Antibody variants against the Calicin BTB domain

The target was the BTB domain of human Calicin: SFVLQNLNRQRKRKEYWDMALSVDNHVFFAHRNVLAAVSPLVRSLISSNDMKTADELFITIDTSYLSPVTVDQLLDYFYSGKVVISEQNVEELLRGAQYFNTPRLRVHCNDFL

The starting antibody Fv was: VH: QVQLQESGPGLVKPSETLSLTCTVSGFTPIYVLDHWVRQAPGKGLEWLGVIFPSGSTKYNTPFTSRLTISVDTSKNQFSLKLSSVTAADTAVYYCARSDQLSKTHWGQGTLVTVSS VL: EIVLTQSPDFQSVTPKEKVTITCRASQSIYKLLHWYQQKPDQSPKLLIKHAKTLMSGIPSRFSGSGSGTDFTLTINSLEAEDAATYYCQQYLSYPLTFGQGTKLEIK

A model of the two together, with the target as the first chain:
């Protein structure tokens, strides 16, 4: 919890990042070890042999699939385990949980519905 | 290994619609971006547009009224239609596919000449 | 729209010399820049992604550097086969844009 809170502060300050997510002209910097721990998709992308060890991982996301607001919420969830689900965001959060293969968030979204 | 091949008529009359298809073979990841780029003779590269896995598109500003990019996932193909062509649209047209790791594969290009 | 300005437009170079090509973006694009090589009658070939990551199969004499707005492609010991036109491309925002190109010729 303390370590995760500090890692999320480092993410928001754009410190020590080694990956990024790009959505509709917004760039979100992040840490591979955090996202790989929570997302099989990210883990498999990091394992690709097409990249040299020093390569930075850049993922482009279709804005019609996930908005920048939702990506920011997902990143907070990945780092903190906390997310506020509402009628306004649940469908997009569910798409994000499916995209990143995060089954606990998927269950929370389905329970809300 | 991913391979891309453009196909379509090499000659198009002015005011008609230029239509090209890009056929992709080999393994590709689920989340890819499919692009069209052109190059007029003796000129630089010009990005035309992209289609996302969702079917959503983004087009370069001068082409928003004339350009349609579409995908046929069952045939692993994506297509370009450019309406109301003029001599200024004569160019080599390239298709390209980029993955989530920014690795990009290009077709060999096809020359389309707009002439009466 | 993000404008990429390359320099020089053209350069005639002696083999084995060091060549430097620059690309300046009209706003910060972080490291979201590709370098392409294009030989006559060929499709563009991706040399460097993410400003500095050399693609597999590209000779180590090629290197890239920079972030933000100022980027550099370097060829440390030019070979005859490196005569080509080089383009930078940003992929931060749509529309994606290319620099105008830098043509290298052998003296």
């Amino acid at each position: 919890s303390f370590v995760l809170q500090n890692l999320n502060r480092q993410r928001k300050r754009k410190e020590y990042w080694d990956m990024a997510l790009s959505v509709d002209n917004h760039v979100f910097f992040a840490h591979r070890n955090v996202l790989a721990a929570v997302s099989p998709l990210v883990r498999s992308l990091i394992s690709s042999n097409d990249m040299k060890t020093a390569d930075e991982l850049f993922i482009t996301i279709d804005t019609s699939y996930l908005s920048p607001v939702t990506v920011d919420q997902l990143l907070d969830y990945f780092y903190s385990g906390k997310v506020v689900i509402s009628e306004q965001n649940v469908e997009e959060l569910l798409r994000g949980a499916q995209y990143f293969n995060t089954p606990r968030l998927r269950v929370h979204c389905n329970d809300f519905l | 290994q991913v391979q891309l091949q453009e196909s379509g008529p090499g000659l198009v009359k002015p005011s008609e619609t230029l239509s090209l298809t890009c056929t992709v073979s080999g393994f590709t990841p689920i989340y890819v971006l499919d692009h069209w780029v052109r190059q007029a003779p003796g000129k630089g590269l010009e990005w035309l547009g992209v289609i996302f896995p969702s079917g959503s598109t983004k087009y370069n500003t001068p082409f928003t009224s004339r350009l349609t990019i579409s995908v046929d996932t069952s045939k692993n193909q994506f297509s370009l239609k450019l309406s109301s062509v003029t001599a200024a649209d004569t160019a080599v047209y390239y298709c390209a596919r980029s993955d989530q790791l920014s690795k990009t594969h290009w077709g060999q290009g096809t020359l389309v000449t707009v002439s009466s | 729209e993000i404008v990429l300005t390359q320099s020089p437009d053209f350069q005639s170079v002696t083999p084995k010399e060091k060549v430097t090509i620059t690309c300046r973006a009209s706003q910060s694009i972080y490291k979201l820049l590709h370098w392409y090589q294009q030989k006559p009658d060929q499709s563009p070939k991706l040399l460097i992604k993410h400003a500095k990551t050399l693609m597999s199969g590209i000779p180590s004499r090629f290197s890239g550097s920079g972030s933000g707005t100022d980027f550099t492609l370097t060829i440390n010991s030019l070979e005859a086969e490196d005569a080509a036109t080089y383009y930078c491309q940003q992929y931060l925002s749509y529309p994606l844009t290319f620099g105008q190109g830098t043509k290298l010729e052998i003296k």

Every structure and binding outcome here was predicted by computer, and none was measured.

Relative to the parent, meaning the best design so far, H:K58S made the predicted interaction with the target much weaker. (H: and L: mark the antibody's heavy and light chains, each numbered sequentially.) H:Lys58, in CDR-H2, had only grazed target Thr63, yet with serine the complex could not be placed reliably. So slight a contact hardly explained the loss.

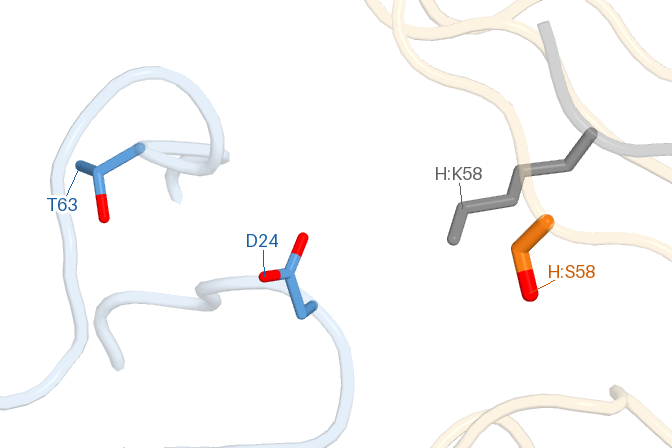
H:K58S is shown with target Asp24 and Thr63, with the old side chain gray, the new one orange and target residues blue. Here and below, any dashes link polar atoms that lie close in one sampled model; the description keeps to bonds found in a majority of the models.

The predicted effect of L:K31L, in CDR-L1, was strongly unfavorable for binding. The lysine had formed a salt bridge with target Glu56, and the mutant's position was uncertain. Leucine carries no charge, so it probably left that acid without a partner.

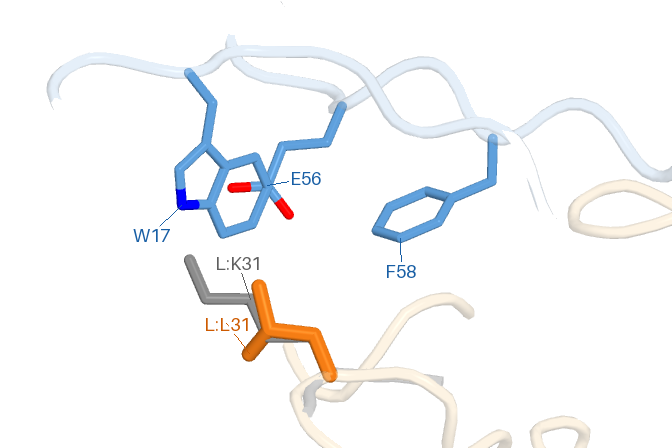
L:K31L is laid onto the parent's pose beside target Trp17, Glu56 and Phe58.

Now, when it came to H:S102I, predicted binding got worse. This CDR-H3 serine had no lasting contact with the target, and the mutant gave no dependable arrangement to inspect. A branched side chain may have disturbed the loop, but the contacts did not settle it.

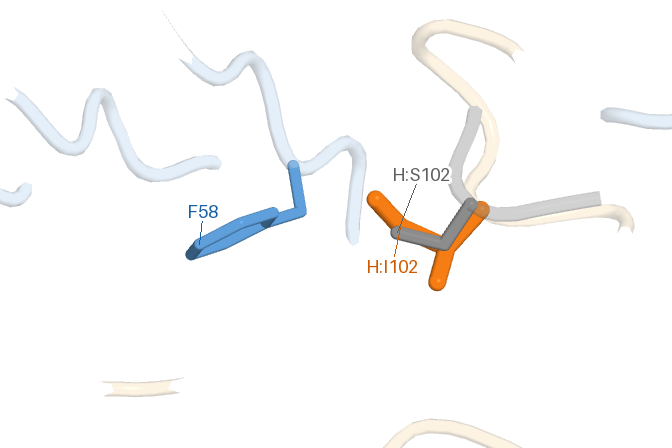
H:S102I is shown with target Phe58.

Compared with the parent, H:S54E weakened the modelled interaction. In CDR-H2, the serine had hydrogen-bonded to target Asp62 and Ser64. The mutant's placement was doubtful, but a longer, negative side chain would plausibly be unwelcome beside an aspartate.

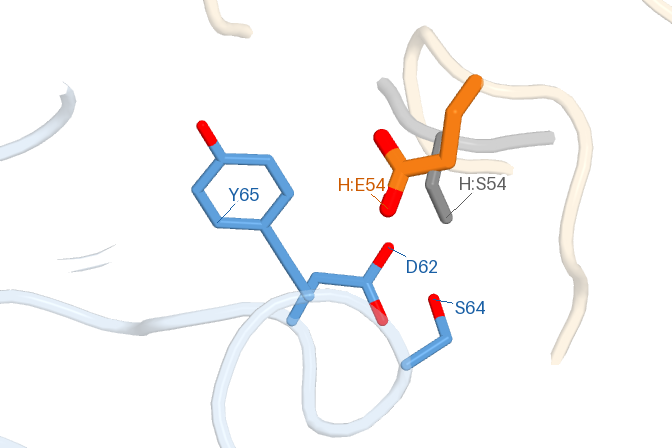
H:S54E is laid onto the parent's pose beside target Asp62, Ser64 and Tyr65.

For H:K58N, the computed effect on binding was highly unfavorable. The light touch on target Thr63 again gave way to an unresolved complex. Since two shorter, neutral residues had both fared badly, lysine's reach or charge seemed to matter.

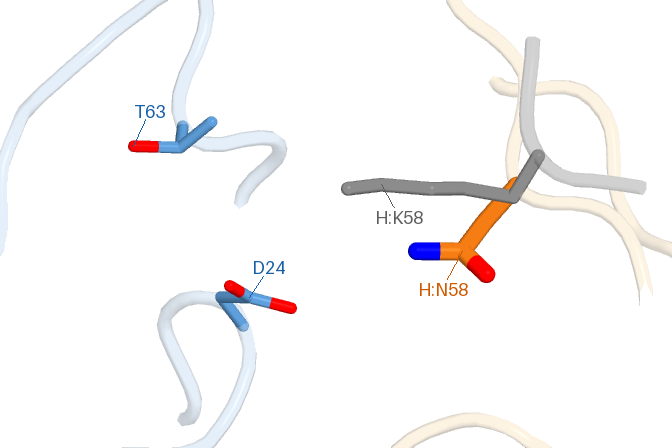
H:K58N is shown with target Asp24 and Thr63.

With H:S56F, predicted binding got far worse. This CDR-H2 serine had just brushed target Asp62 and Ser64, and with phenylalanine no trustworthy fit emerged. There was perhaps too little room for a ring against that target loop.

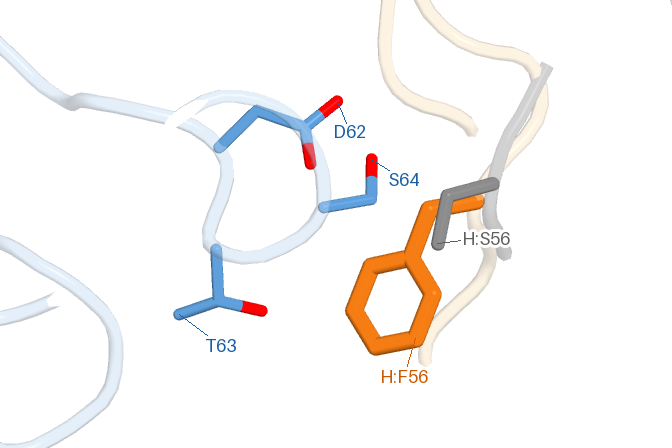
H:S56F is shown with target Asp62, Thr63 and Ser64.

Against the parent, L:Y30M made the expected interaction much weaker. The CDR-L1 tyrosine had rested against Val27 and Phe29 on a target strand. Where the mutant sat was unclear, but flexible methionine was probably a poor substitute for a flat ring on that hydrophobic patch.

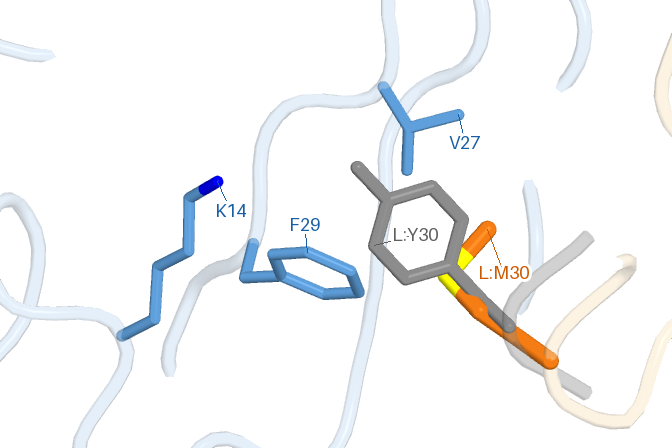
L:Y30M is shown with target Lys14, Val27 and Phe29.

The effect of L:T53K, in CDR-L2, was unfavorable for predicted binding. The threonine had lain against target Asp55 and hydrogen-bonded to it. Lysine can pair with aspartate, yet the mutant had no well-defined position, so its long, charged side chain may have fitted poorly here.

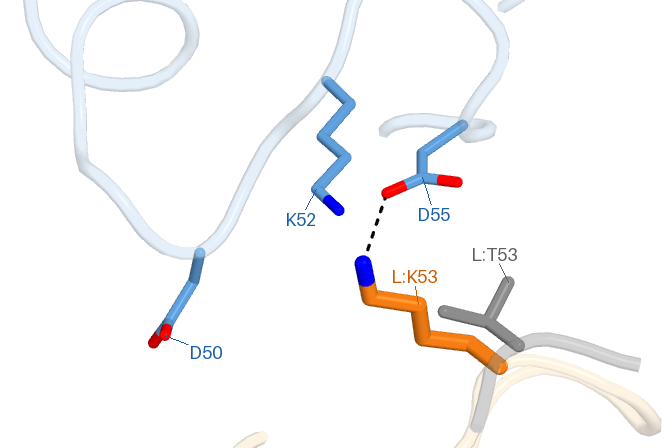
L:T53K is shown with target Asp50, Lys52 and Asp55.

When it came to L:H50M, modelled binding stayed about where it was. At this CDR-L2 position, histidine and methionine both leaned on target Phe58, which apparently accepted either a ring or a flexible nonpolar chain. The starting design remained the parent.

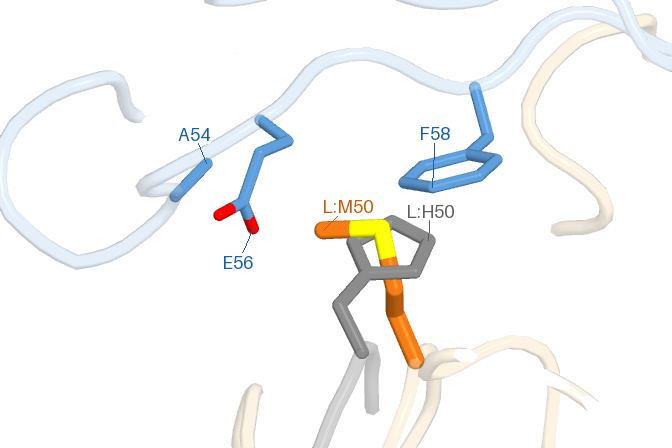
L:H50M is shown with target Ala54, Glu56 and Phe58.

Relative to the parent, H:P53S made the predicted interaction much stronger. Neither proline nor serine at this CDR-H2 position kept in contact with the target. Elsewhere, H:Gln100 gained a backbone-to-backbone hydrogen bond with target Thr60 while losing its packing against target Leu45, and L:Tyr94 settled against target Asp24. Removing proline's backbone constraint may have let the antibody seat itself differently. This mutant became the parent.

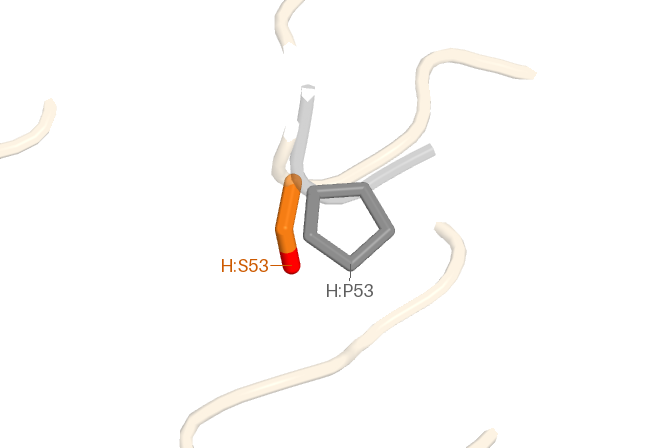
H:P53S is shown with no target residue near enough to draw.

The computed effect of L:Y91T, in CDR-L3, was favorable for binding. Tyrosine had skimmed target Thr60, and threonine made an equally faint contact with target Ser22. Meanwhile, H:Gln100 regained its packing against target Leu45, suggesting that the smaller residue gave CDR-H3 room to adjust. The change was carried forward.

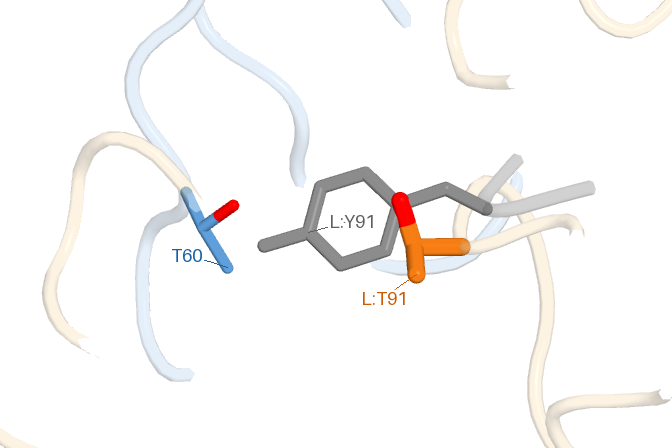
L:Y91T is shown with target Thr60.

Now, with H:S56G, predicted binding got better. In the current parent the serine hydrogen-bonded to target Ser64, which glycine scarcely reached. However, new packing appeared between H:Tyr31 and target Leu41, H:Phe52 and target Thr63, and H:Gln100 and target Ile59. Together with the phenylalanine result, this suggested that less bulk here allowed a closer fit. This change also joined the parent.

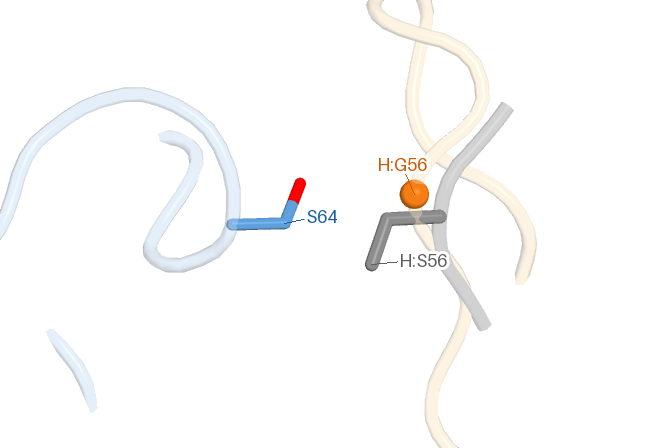
H:S56G is shown with target Ser64.

Compared with that parent, L:T53N made the modelled interaction neither clearly stronger nor weaker. The hydrogen bond to target Asp55 disappeared, asparagine only brushed target Met51, and L:Lys31 gained packing against target Glu56. That bond thus looked dispensable, and lysine's earlier cost more likely reflected its size or charge. The parent kept threonine.

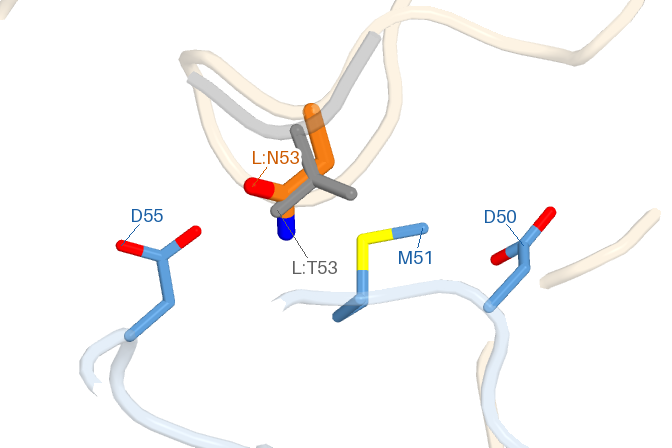
L:T53N is shown with target Asp50, Met51 and Asp55.

For H:L101N, in CDR-H3, the predicted effect on binding was strongly unfavorable. Leucine had nestled against Leu45 on a target helix and Leu57 on a target strand, whereas asparagine made only glancing contacts with these and their neighbors. Packing was also lost between H:Tyr31 and target Leu41, H:Leu33 and target Thr60, and H:Phe52 and target Thr63. Gains elsewhere, including a salt bridge from L:Lys49 to target Asp50, did not compensate. A polar amide presumably suited this oily patch poorly, and leucine stayed.

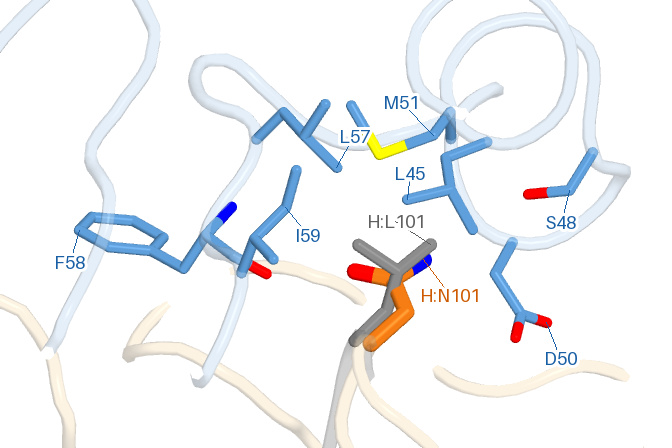
H:L101N is shown with target Leu45, Ser48, Asp50, Met51, Leu57, Phe58 and Ile59.

As for H:Q100L, also in CDR-H3, expected binding stayed roughly where it was. Leucine kept the packing against target Leu45 and Ile59 and the backbone-to-backbone bond with target Thr60, and it also reached target Leu41. It gave up glutamine's side-chain hydrogen bonds to target Tyr99 and the Thr60 backbone, while L:Thr53 lost its bond to target Asp55. Added hydrophobic contact may have balanced the polar losses. The change was not kept.

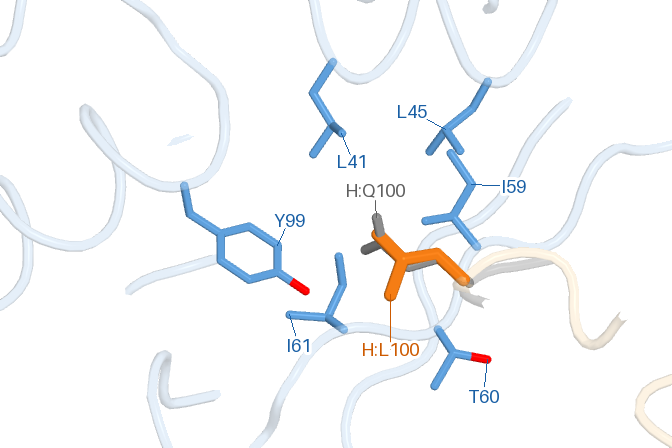
H:Q100L is shown with target Leu41, Leu45, Ile59, Thr60, Ile61 and Tyr99.

The best design overall combined H:P53S, H:S56G and L:Y91T, had a confidently modelled interface, and was predicted to bind far better than the start. Its sequence was: VH: QVQLQESGPGLVKPSETLSLTCTVSGFTPIYVLDHWVRQAPGKGLEWLGVIFSSGGTKYNTPFTSRLTISVDTSKNQFSLKLSSVTAADTAVYYCARSDQLSKTHWGQGTLVTVSS VL: EIVLTQSPDFQSVTPKEKVTITCRASQSIYKLLHWYQQKPDQSPKLLIKHAKTLMSGIPSRFSGSGSGTDFTLTINSLEAEDAATYYCQQTLSYPLTFGQGTKLEIK

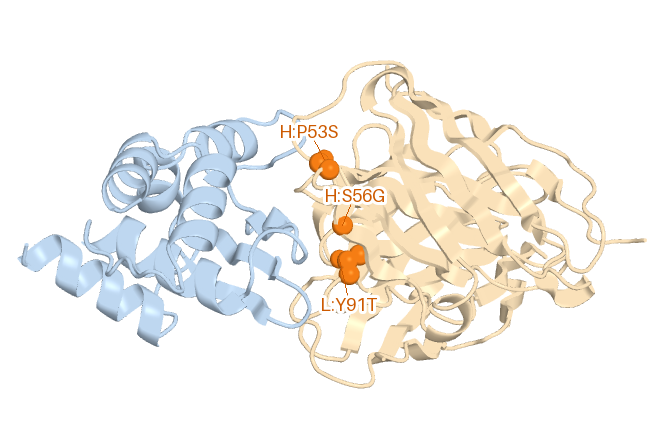
The whole final complex is shown with the target pale blue, the antibody pale orange and the side chains that differ from the start as orange spheres.

So what did this target want from a binder? The predictions favored a hydrophobic side chain at H:101, against target Leu45 and Leu57, and an aromatic ring at L:30, against target Val27 and Phe29. At H:100, glutamine or leucine served, each pairing its backbone with target Thr60, and at L:50, histidine or methionine could cover target Phe58.

Around those contacts, they favored lysine at L:31 for target Glu56, a small hydrogen-bonding residue at H:54 for target Asp62 and Ser64, and lysine at H:58, which formed a salt bridge with target Asp24 in the final model. They also favored smaller or less constrained residues at positions with little direct contact: serine at H:53, glycine at H:56 and threonine at L:91.

The things to avoid, by these predictions, were bulk at H:56 or H:102, an acid at H:54, lysine at L:53, a polar residue at H:101, and the loss of the ring at L:30 or of either lysine at L:31 and H:58.